# Designing a minibinder against an I42 family protease inhibitor

The residue that stands out at this site is an aspartate, whose negative charge sits on a β-sheet surface beside a strand with backbone groups open for pairing. It belongs to the target, a protease inhibitor I42 family protein from Chishuiella sp., and the sequence used here may be just one domain of that protein. Every structure and outcome below comes from computational prediction, with nothing measured at the bench.

Target sequence: MKKVLLTLGIGAMISSCATNQKNSNTINLDDVKTEKTIHLNNGEEVDFTITTNPTTGYDWTTTVPNDCNVAIVNEAITSDNKTGAIGAPSKKTYKIKANKNGECIIRFDYKRSWEDTVENTKQIKFIVK

Starting design, a 63-residue minibinder: QIRDVYVKKNGYYFHFIMPDEPEEINLYPLPKGEYDEEIRKILYEIKEWLEKLFGKKIKLFIP

The aspartate is target D47. In the starting model, the binder's helix lies over it: W49 hydrogen-bonds to it, K52 forms a salt bridge with it, and L53 rests against it and target T93. W49 also lies across target N74, E75, A76, T93 and K95. Alongside the helix, the binder's first strand runs antiparallel to a target strand, with backbone hydrogen bonds from D4 to target S79, Y6 to target I77 and K8 to target E75.

Each trial makes one or more substitutions in the best design so far, which I call the template. Substitutions always refer to the binder.

## The paired strand and the end of the helix

Trial 1, R3N/L53N, ranks lower than the starting design. R3 gives up its contact with target D80, and N3 instead lies against target S79 and hydrogen-bonds to the backbone of target N81. In the helix, N53 only grazes target D47 and T93, where leucine sat firmly. Trading that nonpolar contact for a polar amide may cost more than the new strand contacts return, but the two substitutions are not tested separately.

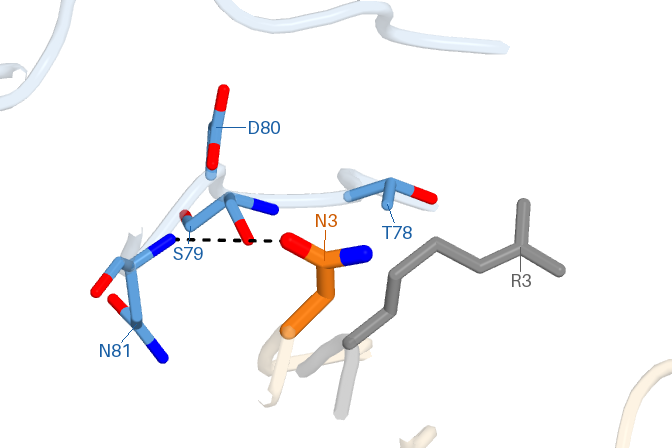
R3N beside target T78, S79, D80 and N81, with the old side chain in gray, the new one in orange and target residues in blue. Only one of the repeated predictions is pictured each time, with dashes for its possible hydrogen bonds; only those that persist from model to model count as bonds in the text.

In trial 2, D4N scores about level with the template and is not kept. The backbone pairing with target S79 persists, and the binder's backbone picks up a further hydrogen bond to that serine. Since this residue works through its main chain here, its negative charge appears to be dispensable.

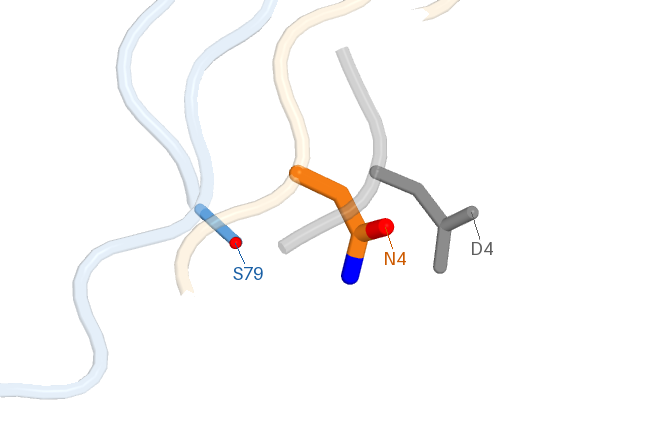
D4N next to target S79.

Trial 3 makes F54Y, which outperforms the template in silico and takes its place. Both rings only brush target T78, so the added hydroxyl brings no evident direct bond. The differences are on the binder's strand, where V5 now touches target T78 and R3 moves from target D80 to T78. Tyrosine may help indirectly, by settling the strand around that threonine.

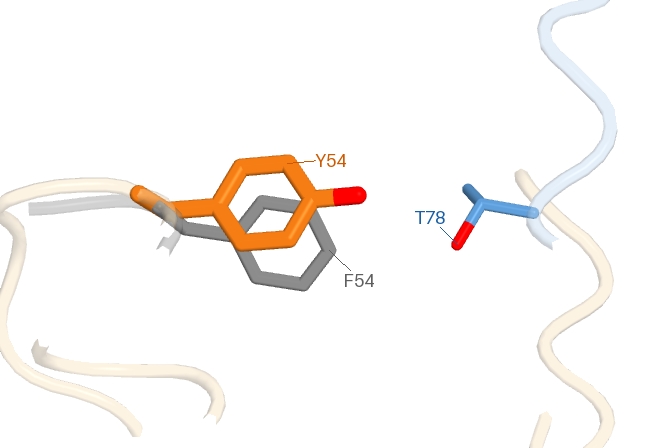
F54Y near target T78.

L53I/Y54V, in trial 4, is a much poorer predicted binder. I53 keeps the contact with target T93 but loses D47, and V54 has no lasting contact with the target. The binder shifts position, and W49 presses more closely against target D47. Both new residues branch at the β-carbon, which helices tolerate less well, and valine is far smaller than tyrosine. Either feature could unsettle this end of the helix.

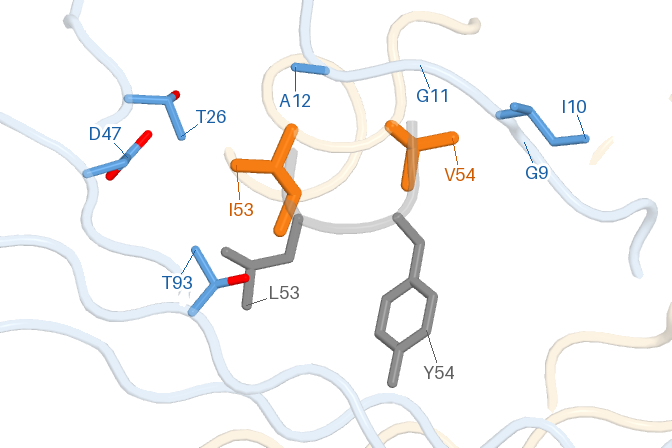
L53I/Y54V with target T26, D47 and T93, and the target stretch from G9 to A12.

Trial 5 combines K8H/K52Q and scores below the template. Histidine preserves the backbone bond to target E75. Glutamine, being neutral, cannot replace the salt bridge from K52 to target D47, and it only skims target K95. That lost charge pair is the likelier cause, although removing a lysine near target E75 could contribute too.

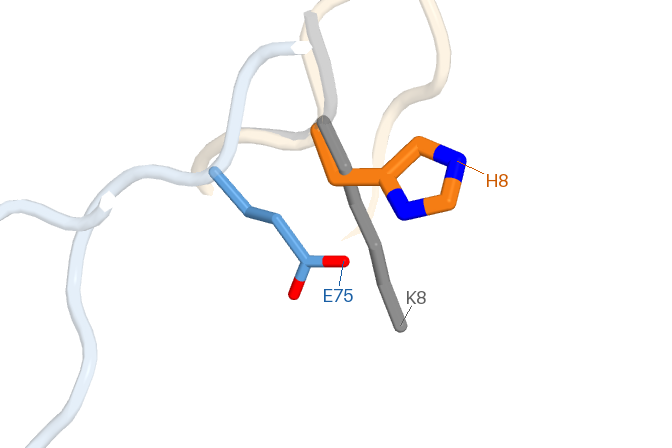
K8H opposite target E75.

With V7N/Y54F, trial 6 ranks far lower. V7 made only light contact with target E75 and A76, whereas N7 lies against A76 and hydrogen-bonds to target N74. Meanwhile, binder K9 loses its own bond to N74, and V5 leaves target T78 even as F54 moves against it. Undoing F54Y presumably explains part of the drop. Asparagine may add to it by competing with K9 and by suiting a β-strand less well than valine.

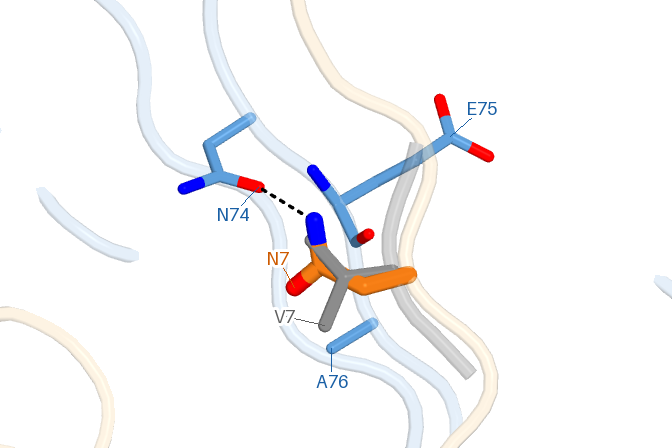
V7N with target N74, E75 and A76.

## The strand opposite target T78 and S79

D4Q, in trial 7, leaves the ranking essentially unchanged, so aspartate stays. The backbone bond to target S79 survives the longer, neutral side chain. Together with D4N, this suggests that position 4 accepts a range of polar residues as long as the strands stay paired.

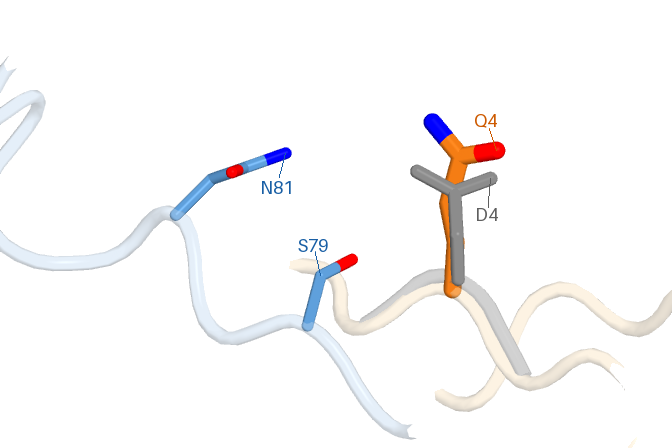
D4Q beside target S79 and N81.

Trial 8 tries R3K, and it underperforms in silico. In the template, R3 lies against target T78, with its positive charge close to that of target K82. Lysine carries the same charge but contacts target S79 instead. The loss of contact with T78 is a plausible explanation, and it shows how even a conservative substitution can change which surface gets covered.

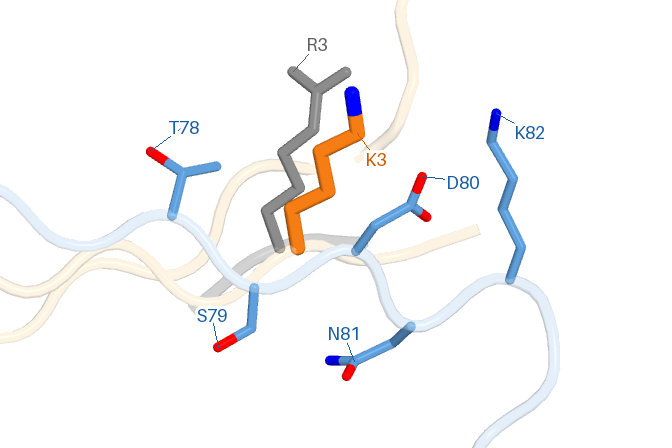
R3K along the target segment from T78 to K82.

## The helix over target D47 and the strand beside it

In trial 9, W49Y scores far below the template. The prediction can no longer place the binder reliably, so there are no new contacts to interpret. Tryptophan hydrogen-bonds to target D47 while its fused rings span target N74, E75, A76, T93 and K95. Tyrosine is also aromatic and can donate a hydrogen bond, but its smaller ring and differently placed donor probably cannot do both jobs at once.

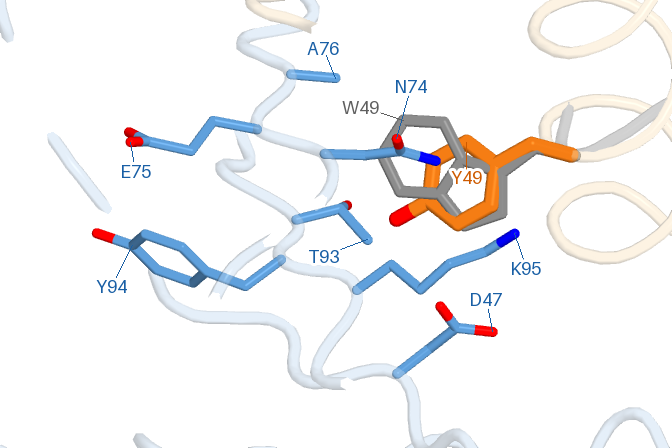
W49Y laid onto the template's pose, among target D47, N74, E75, A76, T93 and K95.

Trial 10 introduces R3L/I39E, giving a better predicted binder, and both substitutions go into the template. Leucine keeps the contact with target T78, whose methyl group suits a nonpolar partner, and removes the positive charge near target K82. Binder Q1 gains a hydrogen bond to target D80 and I2 settles against target N81, while W49 loses its contact with target E75.

Position 39 makes no consistent target contact as either isoleucine or glutamate. The contacts therefore point toward R3L, but an effect of I39E on the binder's own helix cannot be excluded.

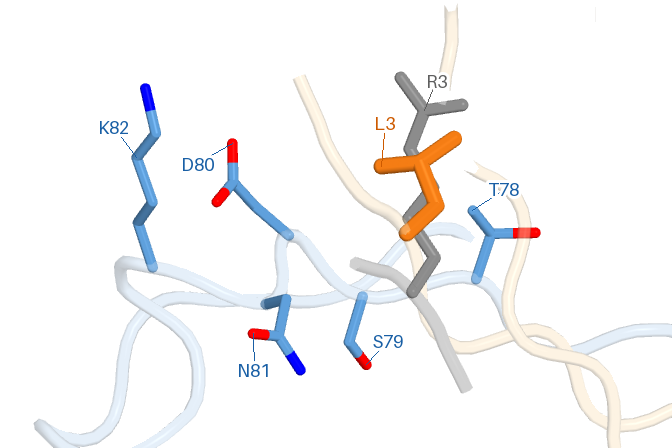
R3L along the target segment from T78 to K82.

W49Q, trial 11, ranks far lower than this new template. No dependable binding arrangement emerges. Glutamine has an NH group that could in principle bond to target D47, but it lacks the broad, flat face that tryptophan lays over target N74, A76, T93 and K95. A hydrogen-bond donor alone seems insufficient.

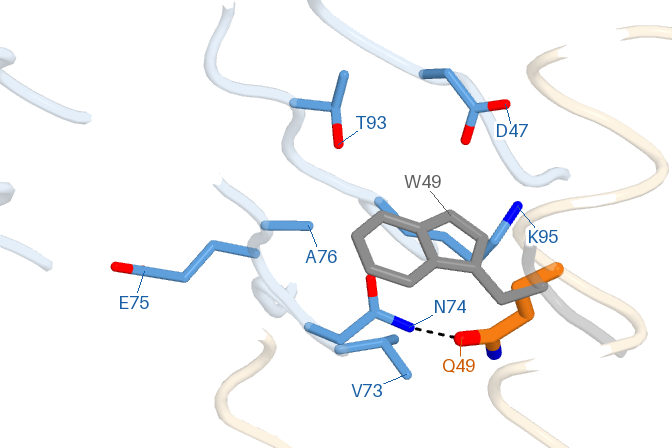
W49Q among target D47, N74, E75, A76, T93 and K95.

Trial 12 makes W49E, which underperforms badly in silico. Again the binder's placement is uncertain. Glutamate removes both the ring and the donor, and it would bring a negative charge toward target D47. Repulsion is not needed to explain the result, however, since neutral tyrosine and glutamine also bring large drops.

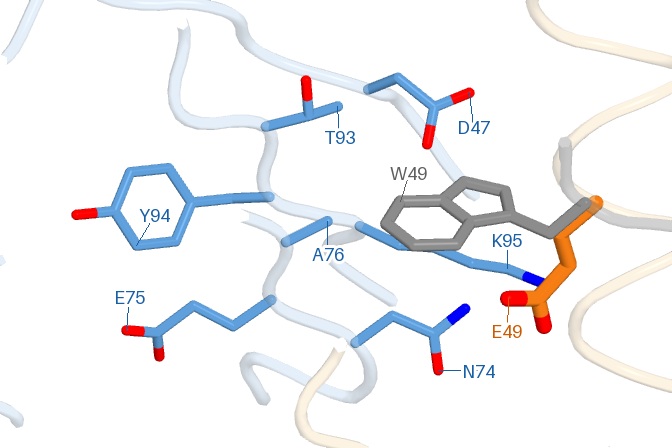
W49E laid onto the template's pose, among target D47, N74, E75, A76, T93 and K95.

In trial 13, I2Y/W49S is a far poorer predicted binder. The model offers no trustworthy complex in which to follow I2's former backbone bond and contact with target N81, or W49's former contacts. Serine would leave most of the tryptophan's space empty, and the earlier W49 variants suggest that this could account for the whole drop. Little can be concluded about I2Y.

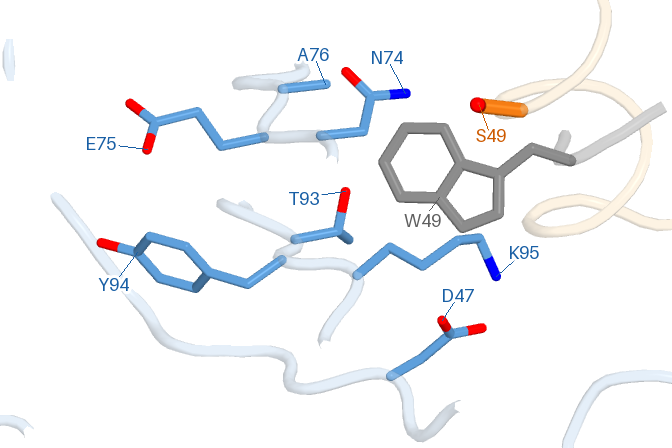
W49S among target D47, N74, E75, A76, T93 and K95.

## Along the strand from target N81 to N74

Trial 14, I2K/L3S, scores below the template. K2 loses the backbone bond and close contact that isoleucine had with target N81, and S3 makes only glancing contact with target T78. The binder shifts, and its Q1 exchanges the hydrogen bond to target D80 for a contact with target K82. Replacing both nonpolar side chains seems to loosen this end of the strand, though their shares cannot be separated.

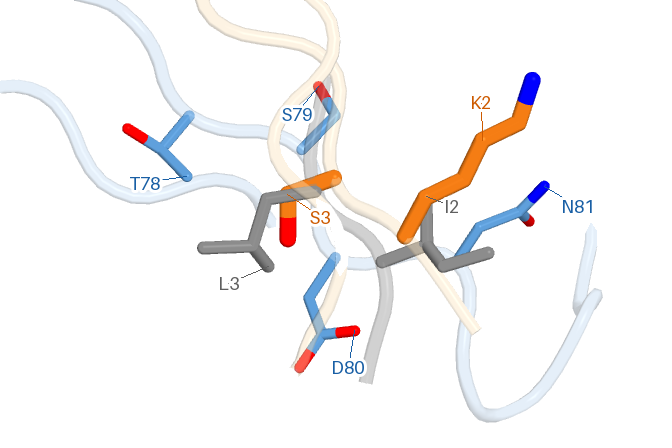
I2K/L3S facing target T78, S79, D80 and N81.

Q1R/D4L ranks lower in trial 15. Arginine might look like a natural partner for target D80, but it hardly reaches it, and the glutamine's hydrogen bond is lost. L4 keeps the backbone pairing with target S79 and lies against target N81, but cannot reproduce the hydrogen bond that D4 makes to N81 in this template. W49 regains contact with target E75, which apparently does not make up for the lost polar bonds.

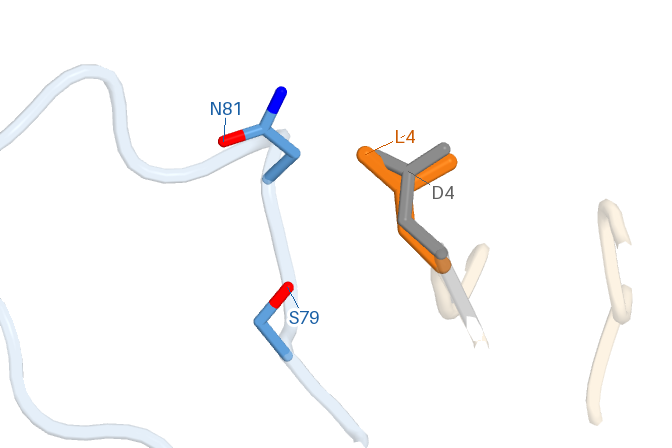
D4L beside target S79 and N81.

Trial 16 pairs I2A/Y6V, and the result is a poorer predicted binder. V6 holds the backbone bond to target I77 just as tyrosine did. A2, however, loses its hold on target N81 and only brushes target S79, and the bond from Q1 to target D80 disappears. The resemblance to trial 14 suggests that isoleucine helps keep the N-terminus in place, although losing the ring at position 6 may also matter.

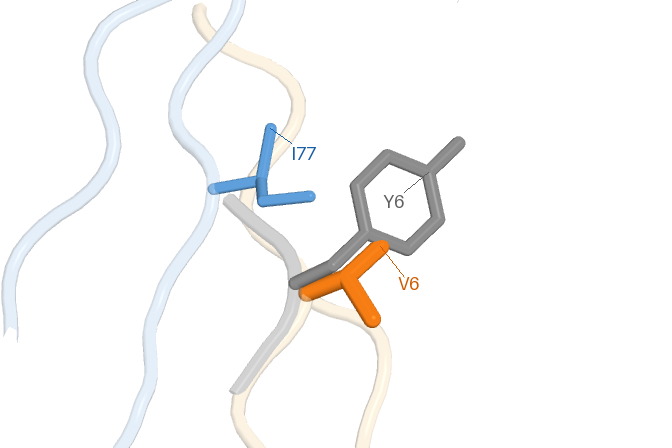
Y6V opposite target I77.

K9S, in trial 17, scores on a par with the template and is not adopted. Serine still hydrogen-bonds to target N74, without the extra contact that lysine's long chain provides. Neither length nor positive charge seems necessary here.

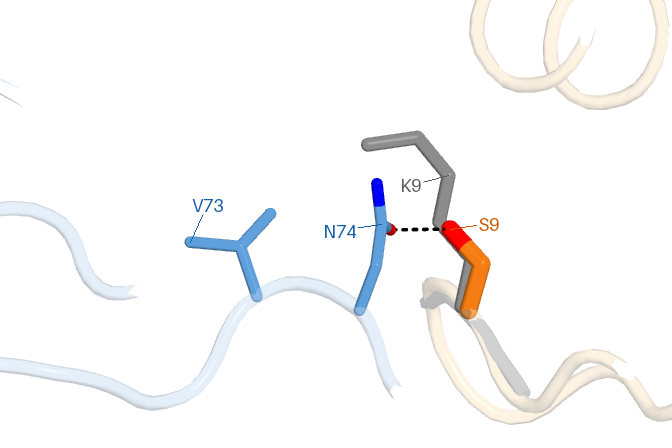
K9S next to target V73 and N74.

## Helix and strand around target T93 and I77

With Q1E/L53F, trial 18 scores far below the template. E1 loses the bond to target D80, as one might expect between two acids, and only grazes target K82. F53 keeps target T93 and reaches target T49 and K91, but leaves D47. Either substitution could be responsible. Still, asparagine, isoleucine and phenylalanine at position 53 all weaken the contact with D47, and all occur in lower-ranking designs.

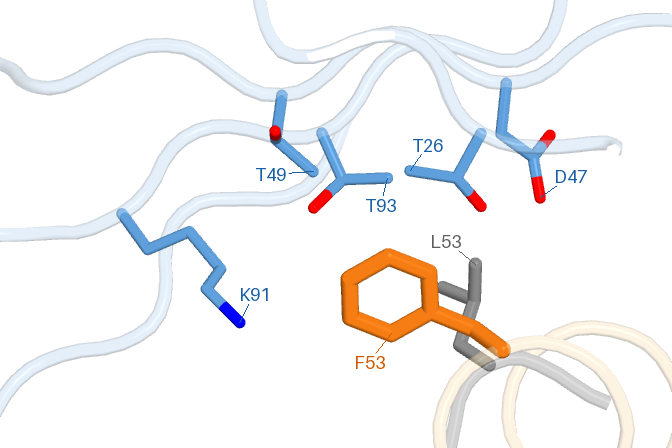
L53F with target T26, D47, T49, K91 and T93.

Trial 19 makes Y6F/N26P, which outperforms the template in silico, and both substitutions are kept. F6 retains the same backbone bond to target I77. Binder position 26, on another strand, has no persistent target contact before or after. The contacts do not explain the gain. Removing a hydroxyl or stiffening the backbone with proline might benefit the binder's own fold, but that is conjecture.

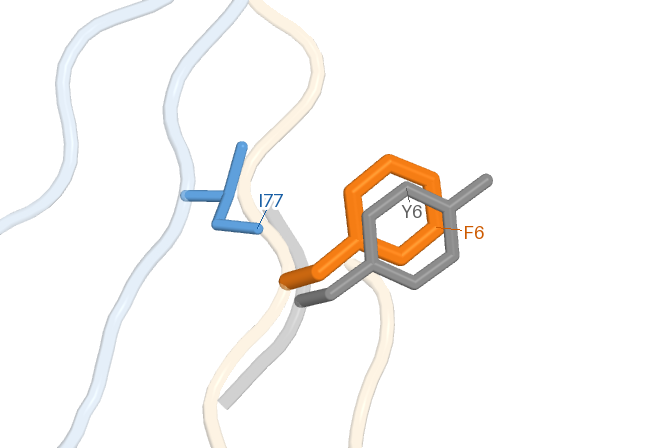
Y6F opposite target I77.

## The resulting complex

The best design overall comes from trial 19 and carries R3L/Y6F/N26P/I39E/F54Y. It ranks far higher than the starting design, and its interface is predicted with confidence.

Final sequence: QILDVFVKKNGYYFHFIMPDEPEEIPLYPLPKGEYDEEERKILYEIKEWLEKLYGKKIKLFIP

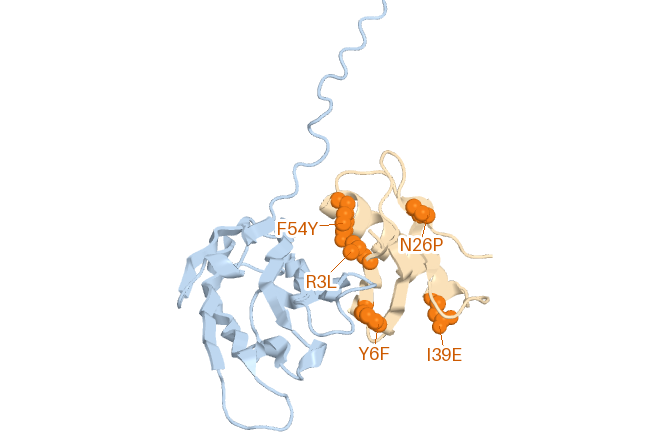
The whole final complex, with the target in pale blue, the binder in pale orange and side chains that differ from the start as orange spheres.

## What this target wants from a binder

Above all, the predictions favor tryptophan at binder position 49, where it bonds to target D47 while covering target N74, A76, T93 and K95. None of the replacements tried gives a reliable complex. Nearby, they favor leucine at 53 against target D47 and T93, and tyrosine over phenylalanine at 54. Lysine is the safer choice at 52, although its salt bridge is not among the final model's main contacts.

They also favor a continuous strand pairing, with binder positions 2, 4, 6 and 8 bonded through the backbone to target N81, S79, I77 and E75. The best design has glutamine at 1 for target D80, isoleucine at 2 against target N81, leucine at 3 against target T78, valine at 7 and an aromatic ring at 6. Positions 4 and 9 are more forgiving: aspartate, asparagine and glutamine rank alike at 4, as do lysine and serine at 9.

The clearest thing to avoid is replacing W49. The predictions also lean against charged residues at 1, small or charged residues at 2 and 3, asparagine at 7, and β-branched residues at 53 and 54. Most of those warnings come from paired substitutions, so treat them as less certain than the preference for tryptophan.